User: The target is a bacterial DUF7660 domain-containing protein: MSDLNDIEAAVNDEASFINFLNALAADWEEDQRKESLRPSSPYDAGANGWENVSAGDFLEAASAWARSTGGRAENDADKNPWRRAAEILHAGKFYE

The starting nanobody, numbered sequentially like the target: EVQLVESGGGLVQAGGSLRLSCVASGIDVEDSPMAWYRQPPGNERDWVATIGIRSKIYADSVKGRFTVSRDNAKNTLYLQMNSLEPEDTATYYCWDFRTEIWGQGTLVTVSS

The predicted pose of the binder on its target:
Amino acid sequence: MSDLNDIEAAVNDEASFINFLNALAADWEEDQRKESLRPSSPYDAGANGWENVSAGDFLEAASAWARSTGGRAENDADKNPWRRAAEILHAGKFYE
Amino acid sequence: EVQLVESGGGLVQAGGSLRLSCVASGIDVEDSPMAWYRQPPGNERDWVATIGIRSKIYADSVKGRFTVSRDNAKNTLYLQMNSLEPEDTATYYCWDFRTEIWGQGTLVTVSS
């Protein structure tokens, strides 16, 4: 209910999407705070699982995930572009 | 240790107003996005409002009736609830995005 996955699943309109953006940004900020205190190995994701640490890498990863899952409306919400957008941005965190 | 303590709930008639408080310790409310959620009887927690660093956002069901705010000197988050409806009956929780800590909740009951 309280983690990124729960907040993503609750996205259904612009307001709840913006709420998700706040959650994703806060997750990034906390990852960076933890990393500054206890750096992860260069072979590991950050403290909260962030693998794509530059804006460019994040956006490219989100784009790649979107393309590899595009045209798939098998999730209940083929009509909910806000949730789809949230899924795409969330994948930017970790998709390789 | 981070704690969030909500207060201000109670019984109110439809059309009435309440102000909820969430007193924080272990974090500074000015430094973190925070939110109010509510759990109607017998159901899941629903998002109500978020106060970010630069913005405030509201669920459509409360927009125009509820206002979220901070008092940094008291390290407190507020939810001003106006024009209350029976559908607003719920336990209200505050939430800190960075620490993912919940408060224990405060019950609001709106009678018709």

Model: All structures and binding outcomes here are computed predictions, not measurements.

User: Would the W95R variant outcompete the starting design for the target?

Model: No, it is predicted to lose by a wide margin. W95, in the binder's CDR3, rests against the target's S2. With arginine, no reliable binding pose emerges, suggesting that a flexible, charged chain cannot stand in for the broad ring. The starting design remains the parent.

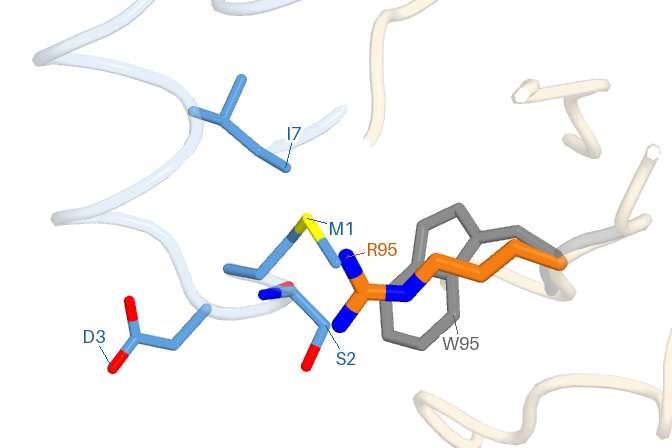
W95R overlaid on the parent's pose near target M1, S2, D3 and I7, with the old side chain gray, the new one orange and target residues blue. Throughout, dashed lines are the polar contacts of just the one model drawn; the text follows the consensus of the predictions, so the two can differ.

User: Say whether F97Y raises predicted binding.

Model: It doesn't; it lowers it sharply. F97 in CDR3 lies against the target's I7, N22 and A23. Tyrosine adds only a hydroxyl, yet the complex becomes uncertain. That polar group may fit poorly against a largely nonpolar patch.

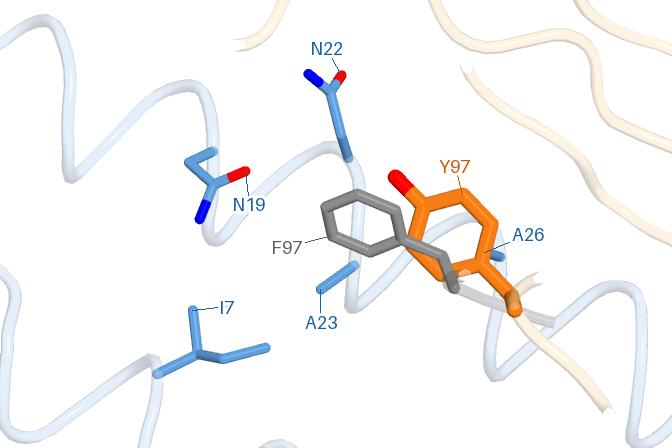
F97Y beside target I7, N22 and A23.

User: Choose one label for F97M: beneficial, detrimental, or neutral.

Model: Detrimental, and strongly so in the prediction. Methionine is nonpolar but lacks the flat, rigid ring, and it yields no dependable pose. The patch around target I7 and A23 seems to need shape as well as hydrophobicity.

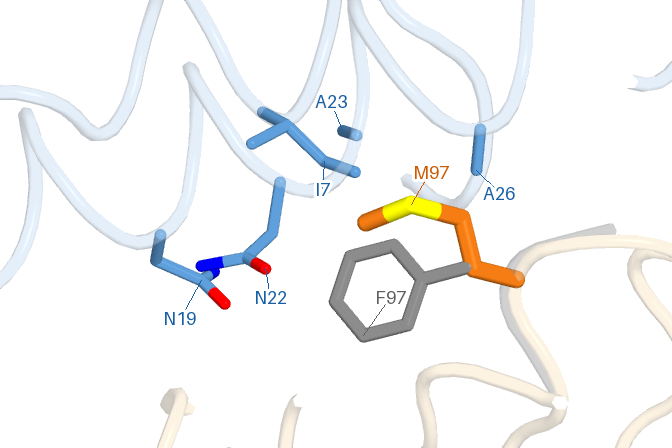
F97M overlaid on the parent's pose near target I7, N22 and A23.

User: If we introduced T50E/R98H, should we expect the binder to improve?

Model: No, expect a steep decline. T50 in CDR2 hydrogen-bonds to target N19 and touches N22, while R98 in CDR3 lies on target A26 and forms a salt bridge with E30. The variant cannot be placed confidently. Glutamate could crowd the first site, and the shorter, mostly neutral histidine could lose the salt bridge, but their effects cannot be separated.

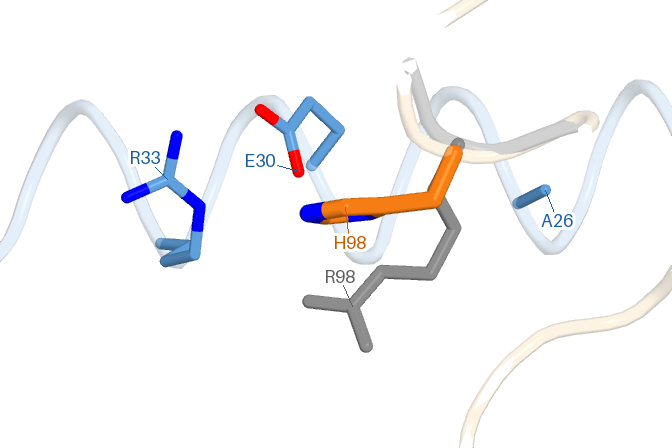
R98H overlaid on the parent's pose near target A26, E30 and R33.

User: Would I57T/F97W outcompete the parent?

Model: No, it would plausibly lose badly, with no convincing pose. I57 in CDR2 covers target I18 and N19, and threonine offers less nonpolar surface. Tryptophan may also be too large for the space F97 fills. Either replacement could be responsible.

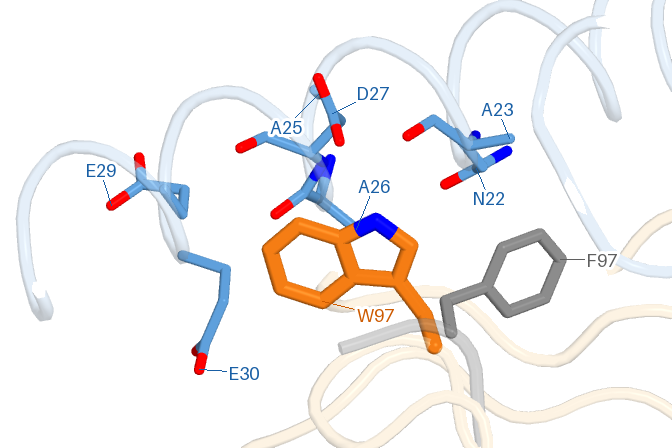
F97W overlaid on the parent's pose near target N22, A23 and A26.

User: Does E100A raise predicted binding?

Model: It doesn't; it lowers it, and the pose becomes unreliable. E100 in CDR3 only grazes target S2 and D3, so its contacts do not explain the loss.

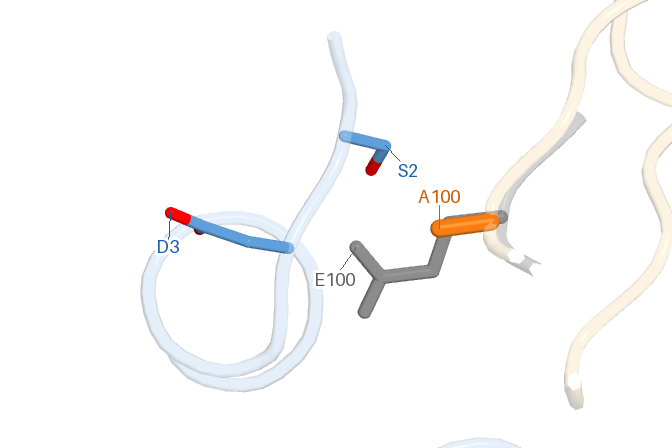
E100A near target S2 and D3.

User: Is T99R beneficial, detrimental, or neutral?

Model: Beneficial, by prediction. T99 in CDR3 has no lasting contact, whereas arginine reaches the target's E30 and forms a salt bridge. That pairing probably outweighs the nearby positive charge of target R33. The binder's P33 also settles against target N22, and its R98 against E29. This variant becomes the parent.

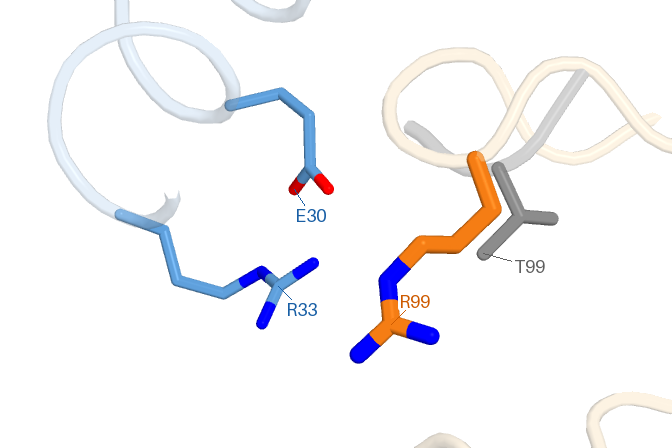
T99R beside target E30 and R33.

User: Should we expect P33Y to improve the binder?

Model: No, expect a decline. P33 in CDR1 touches target N22 and A26. Tyrosine keeps both, adds A25 and E29, and hydrogen-bonds to E29. However, the binder's framework Y37 loses its hydrogen bond to target N19, and R98 swaps its salt bridge from target E30 to E29. The larger ring may gain contacts by disturbing the fit elsewhere.

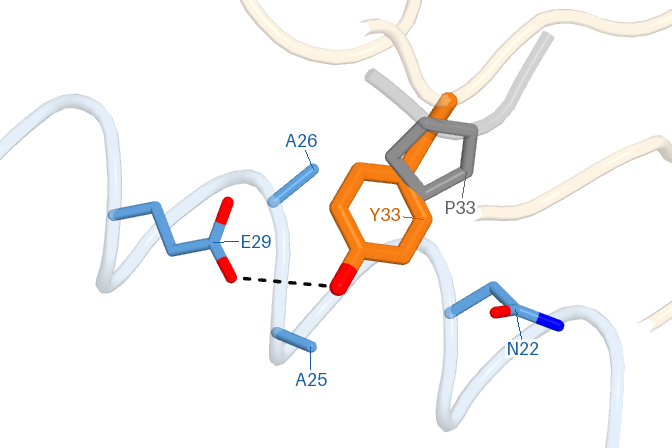
P33Y beside target N22, A25, A26 and E29.

User: Would I53R outcompete the parent?

Model: Plausibly not; they look evenly matched. I53 in CDR2 makes no consistent contact, and arginine adds a salt bridge to target E29. An exposed ion pair may only repay the cost of displacing water and restraining a long side chain. The parent keeps isoleucine.

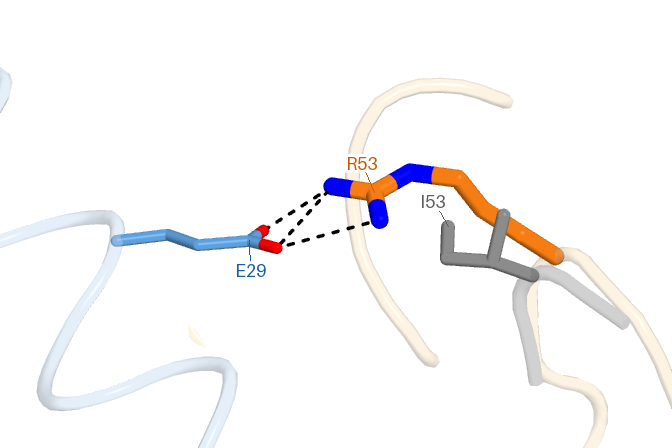
I53R beside target E29.

User: Say whether M34L/E100K raises predicted binding.

Model: It does, and both replacements carry forward. In the parent, the binder's E100 sits near the target's D27, which is also negative, and lysine turns that repulsion into a salt bridge. Position 34 in CDR1 has no persistent target contact with either side chain. Meanwhile, binder F97 trades target I7 for A26, and P33 loosens from N22 and A26. The charge reversal is the likelier cause, though this trial does not isolate it.

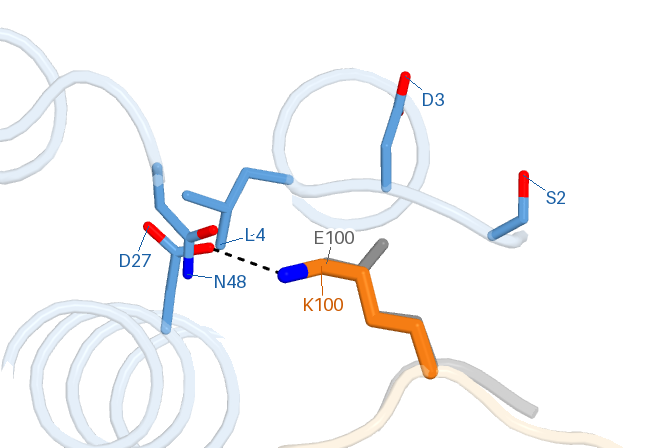
E100K near target S2, D3 and D27.

User: Which label fits F97V: beneficial, detrimental, or neutral?

Model: Detrimental, with a large predicted loss and no trustworthy pose. The binder's F97 now lies across target A23 and A26. These small alanines leave a surface that a ring can cover, and valine is probably too short to span it.

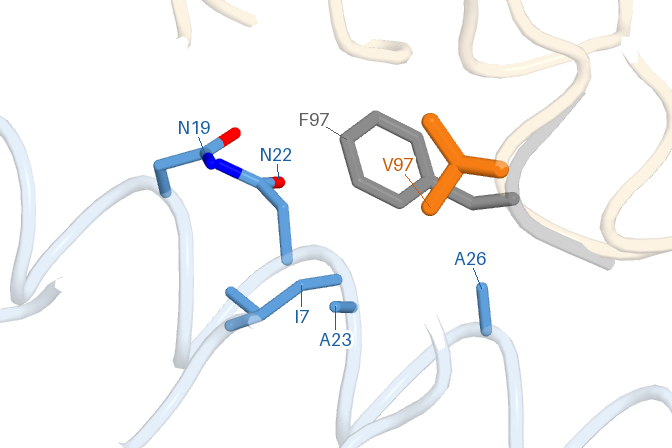
F97V near target I7, A23 and A26.

User: If we introduced P33Y into this parent, should we expect improvement?

Model: No, expect a decline again. The binder's proline now only brushes target A26, while tyrosine contacts N22, A25, A26 and E29 and hydrogen-bonds to E29. Binder F97 regains target I7, and R98 leans on E29 and E30. These added contacts do not explain the result, though proline may help shape CDR1.

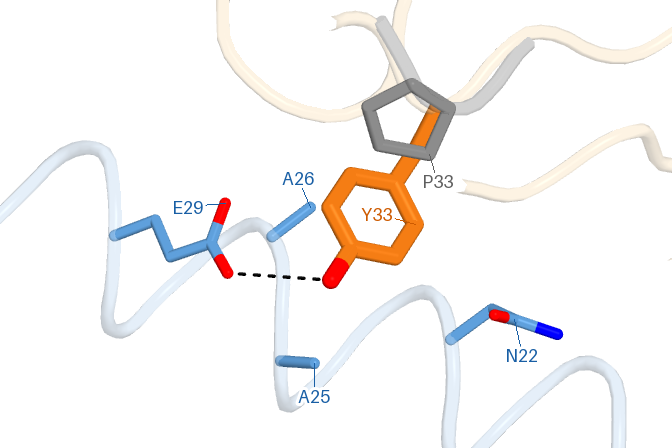
P33Y beside target N22, A25, A26 and E29.

User: Would S32A outcompete the parent?

Model: Plausibly not; the two look about equal. Neither serine nor alanine at this CDR1 position holds a target contact, so the hydroxyl seems to matter little. Serine stays.

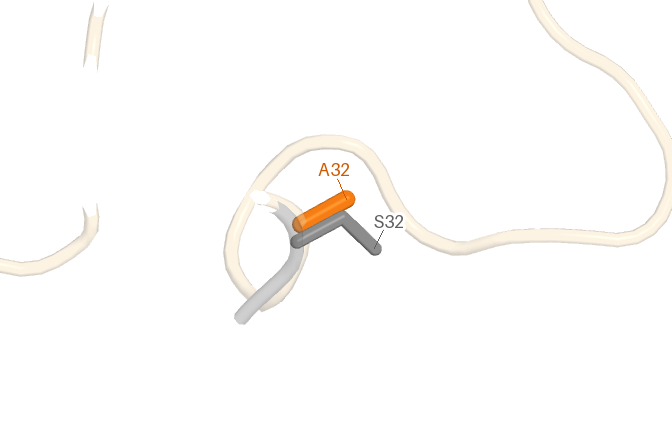
S32A, with no target residue close enough to be drawn.

User: Does R98E raise predicted binding?

Model: It doesn't; it lowers it greatly, leaving no reliable pose. In this parent, R98 rests on target A26, close to the acidic E29 and E30. Glutamate is shorter and brings a negative charge toward that patch, so lost packing and repulsion may both contribute.

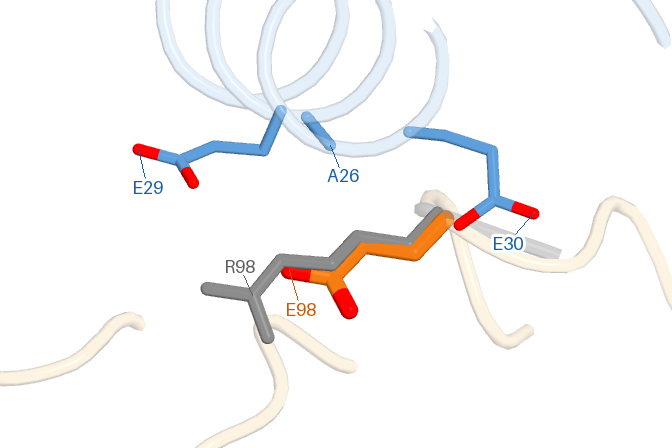
R98E overlaid on the parent's pose near target A26, E29 and E30.

User: Choose one label for S55N: beneficial, detrimental, or neutral.

Model: Beneficial, as modelled. S55 in CDR2 has no regular partner on the target. Asparagine extends a little farther and hydrogen-bonds to target N22, plausibly because amides can both donate and accept such bonds. This variant is the new parent.

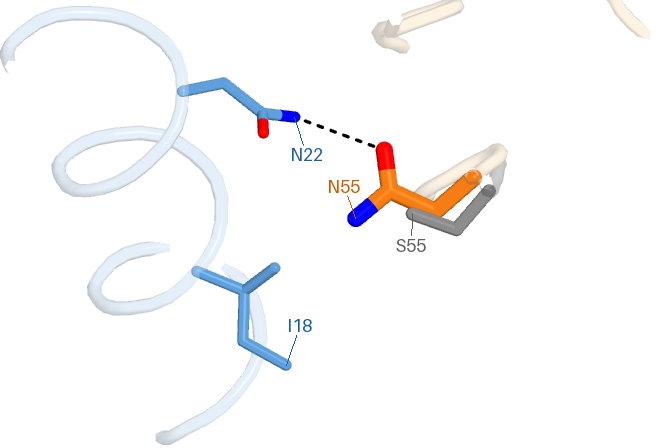
S55N beside target I18 and N22.

User: If we introduced I57E/F97W, should we expect the binder to improve?

Model: No, expect a severe decline, with the pose left uncertain. The binder's I57 covers target A15 and I18, a nonpolar spot poorly suited to glutamate, and F97 fits against I7, A23 and A26. Tryptophan again comes with a replacement at 57, so neither can be blamed alone.

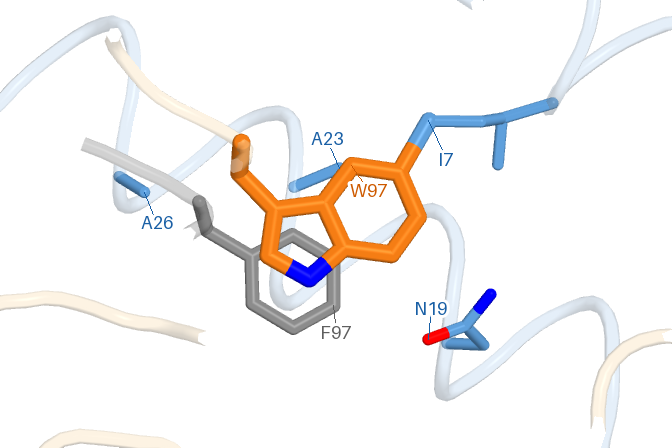
F97W near target I7, A23 and A26.

User: Would P33L outcompete the parent?

Model: No, it is predicted to fall far behind. Where the binder's proline skims target A26, leucine presses on N22. Binder F97 gains contact with target N19, but N55 loses its hydrogen bond to N22. As with tyrosine, extra bulk or the loss of proline's backbone restraint may unsettle the fit.

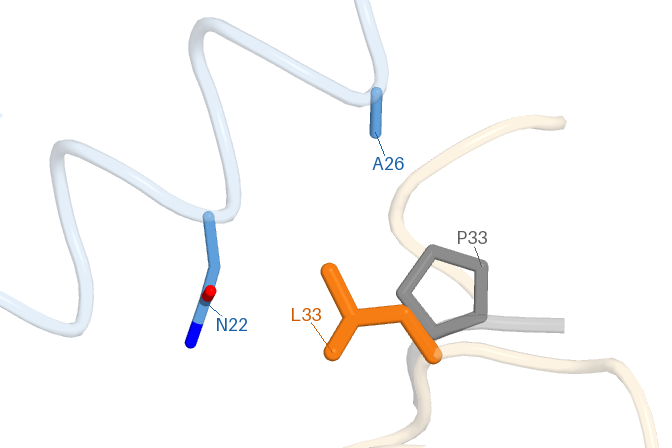
P33L beside target N22 and A26.

User: Say whether N55L/K100Q raises predicted binding.

Model: It doesn't; it lowers it. The binder's L55 cannot hydrogen-bond to target N22 and only grazes it and I18. Neutral Q100 gives up the salt bridge to target D27, staying loosely near it and D3. Binder F97 picks up target N19, but that apparently does not compensate. How the loss divides between the two replacements is unknown.

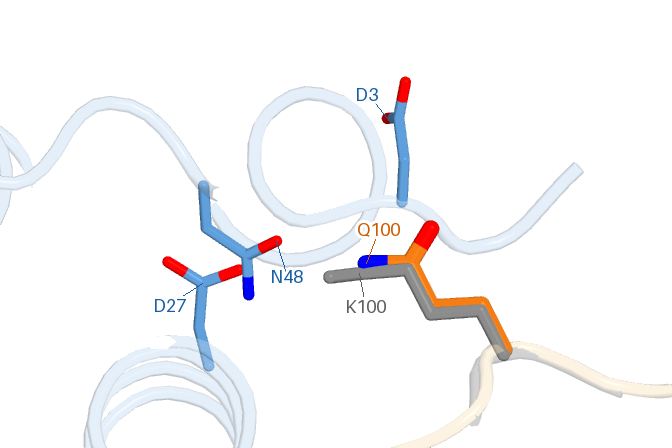
K100Q near target D3, D27 and N48.

User: Which design comes out best overall?

Model: The one carrying M34L/S55N/T99R/E100K. It is predicted to bind far better than the starting design, with moderate confidence in the modelled interface.

Its sequence is: EVQLVESGGGLVQAGGSLRLSCVASGIDVEDSPLAWYRQPPGNERDWVATIGIRNKIYADSVKGRFTVSRDNAKNTLYLQMNSLEPEDTATYYCWDFRRKIWGQGTLVTVSS

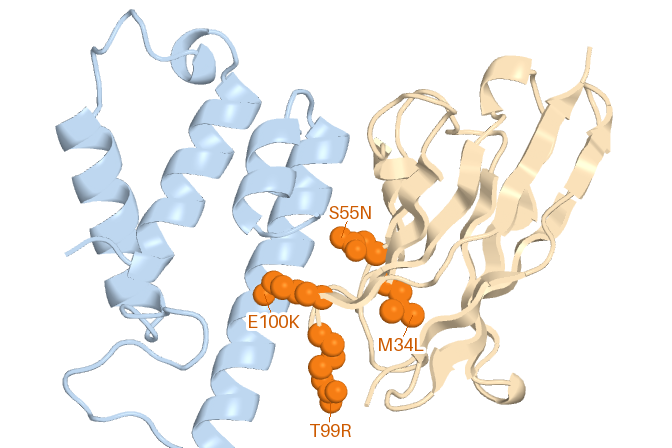
The final complex, with the target pale blue, the binder pale orange and side chains that differ from the start as orange spheres.

User: What does this target want from a binder?

Model: The predictions favor a positively charged CDR3 facing the target's acidic helical surface. In the final model, binder R98, R99 and K100 pair with target E29, E30 and D27, respectively. Placement matters, since another arginine at 53 brings no predicted gain.

They also favor phenylalanine at binder position 97, over target I7, A23 and A26, and tryptophan at 95, which joins W102 against target S2. Binder Y37, W47 and T50 hydrogen-bond to target N19, W47 also covers A15 and S16, and nonpolar I57 lies on A15 and I18. Of these, Y37, W47 and W102 are never varied, and T50 and I57 change only alongside other replacements. A small amide at binder position 55 suits target N22.

The predictions argue against swapping the binder's F97 or W95, putting an acid at 98, or replacing P33 with something bulkier, even when the new side chain touches more of the target.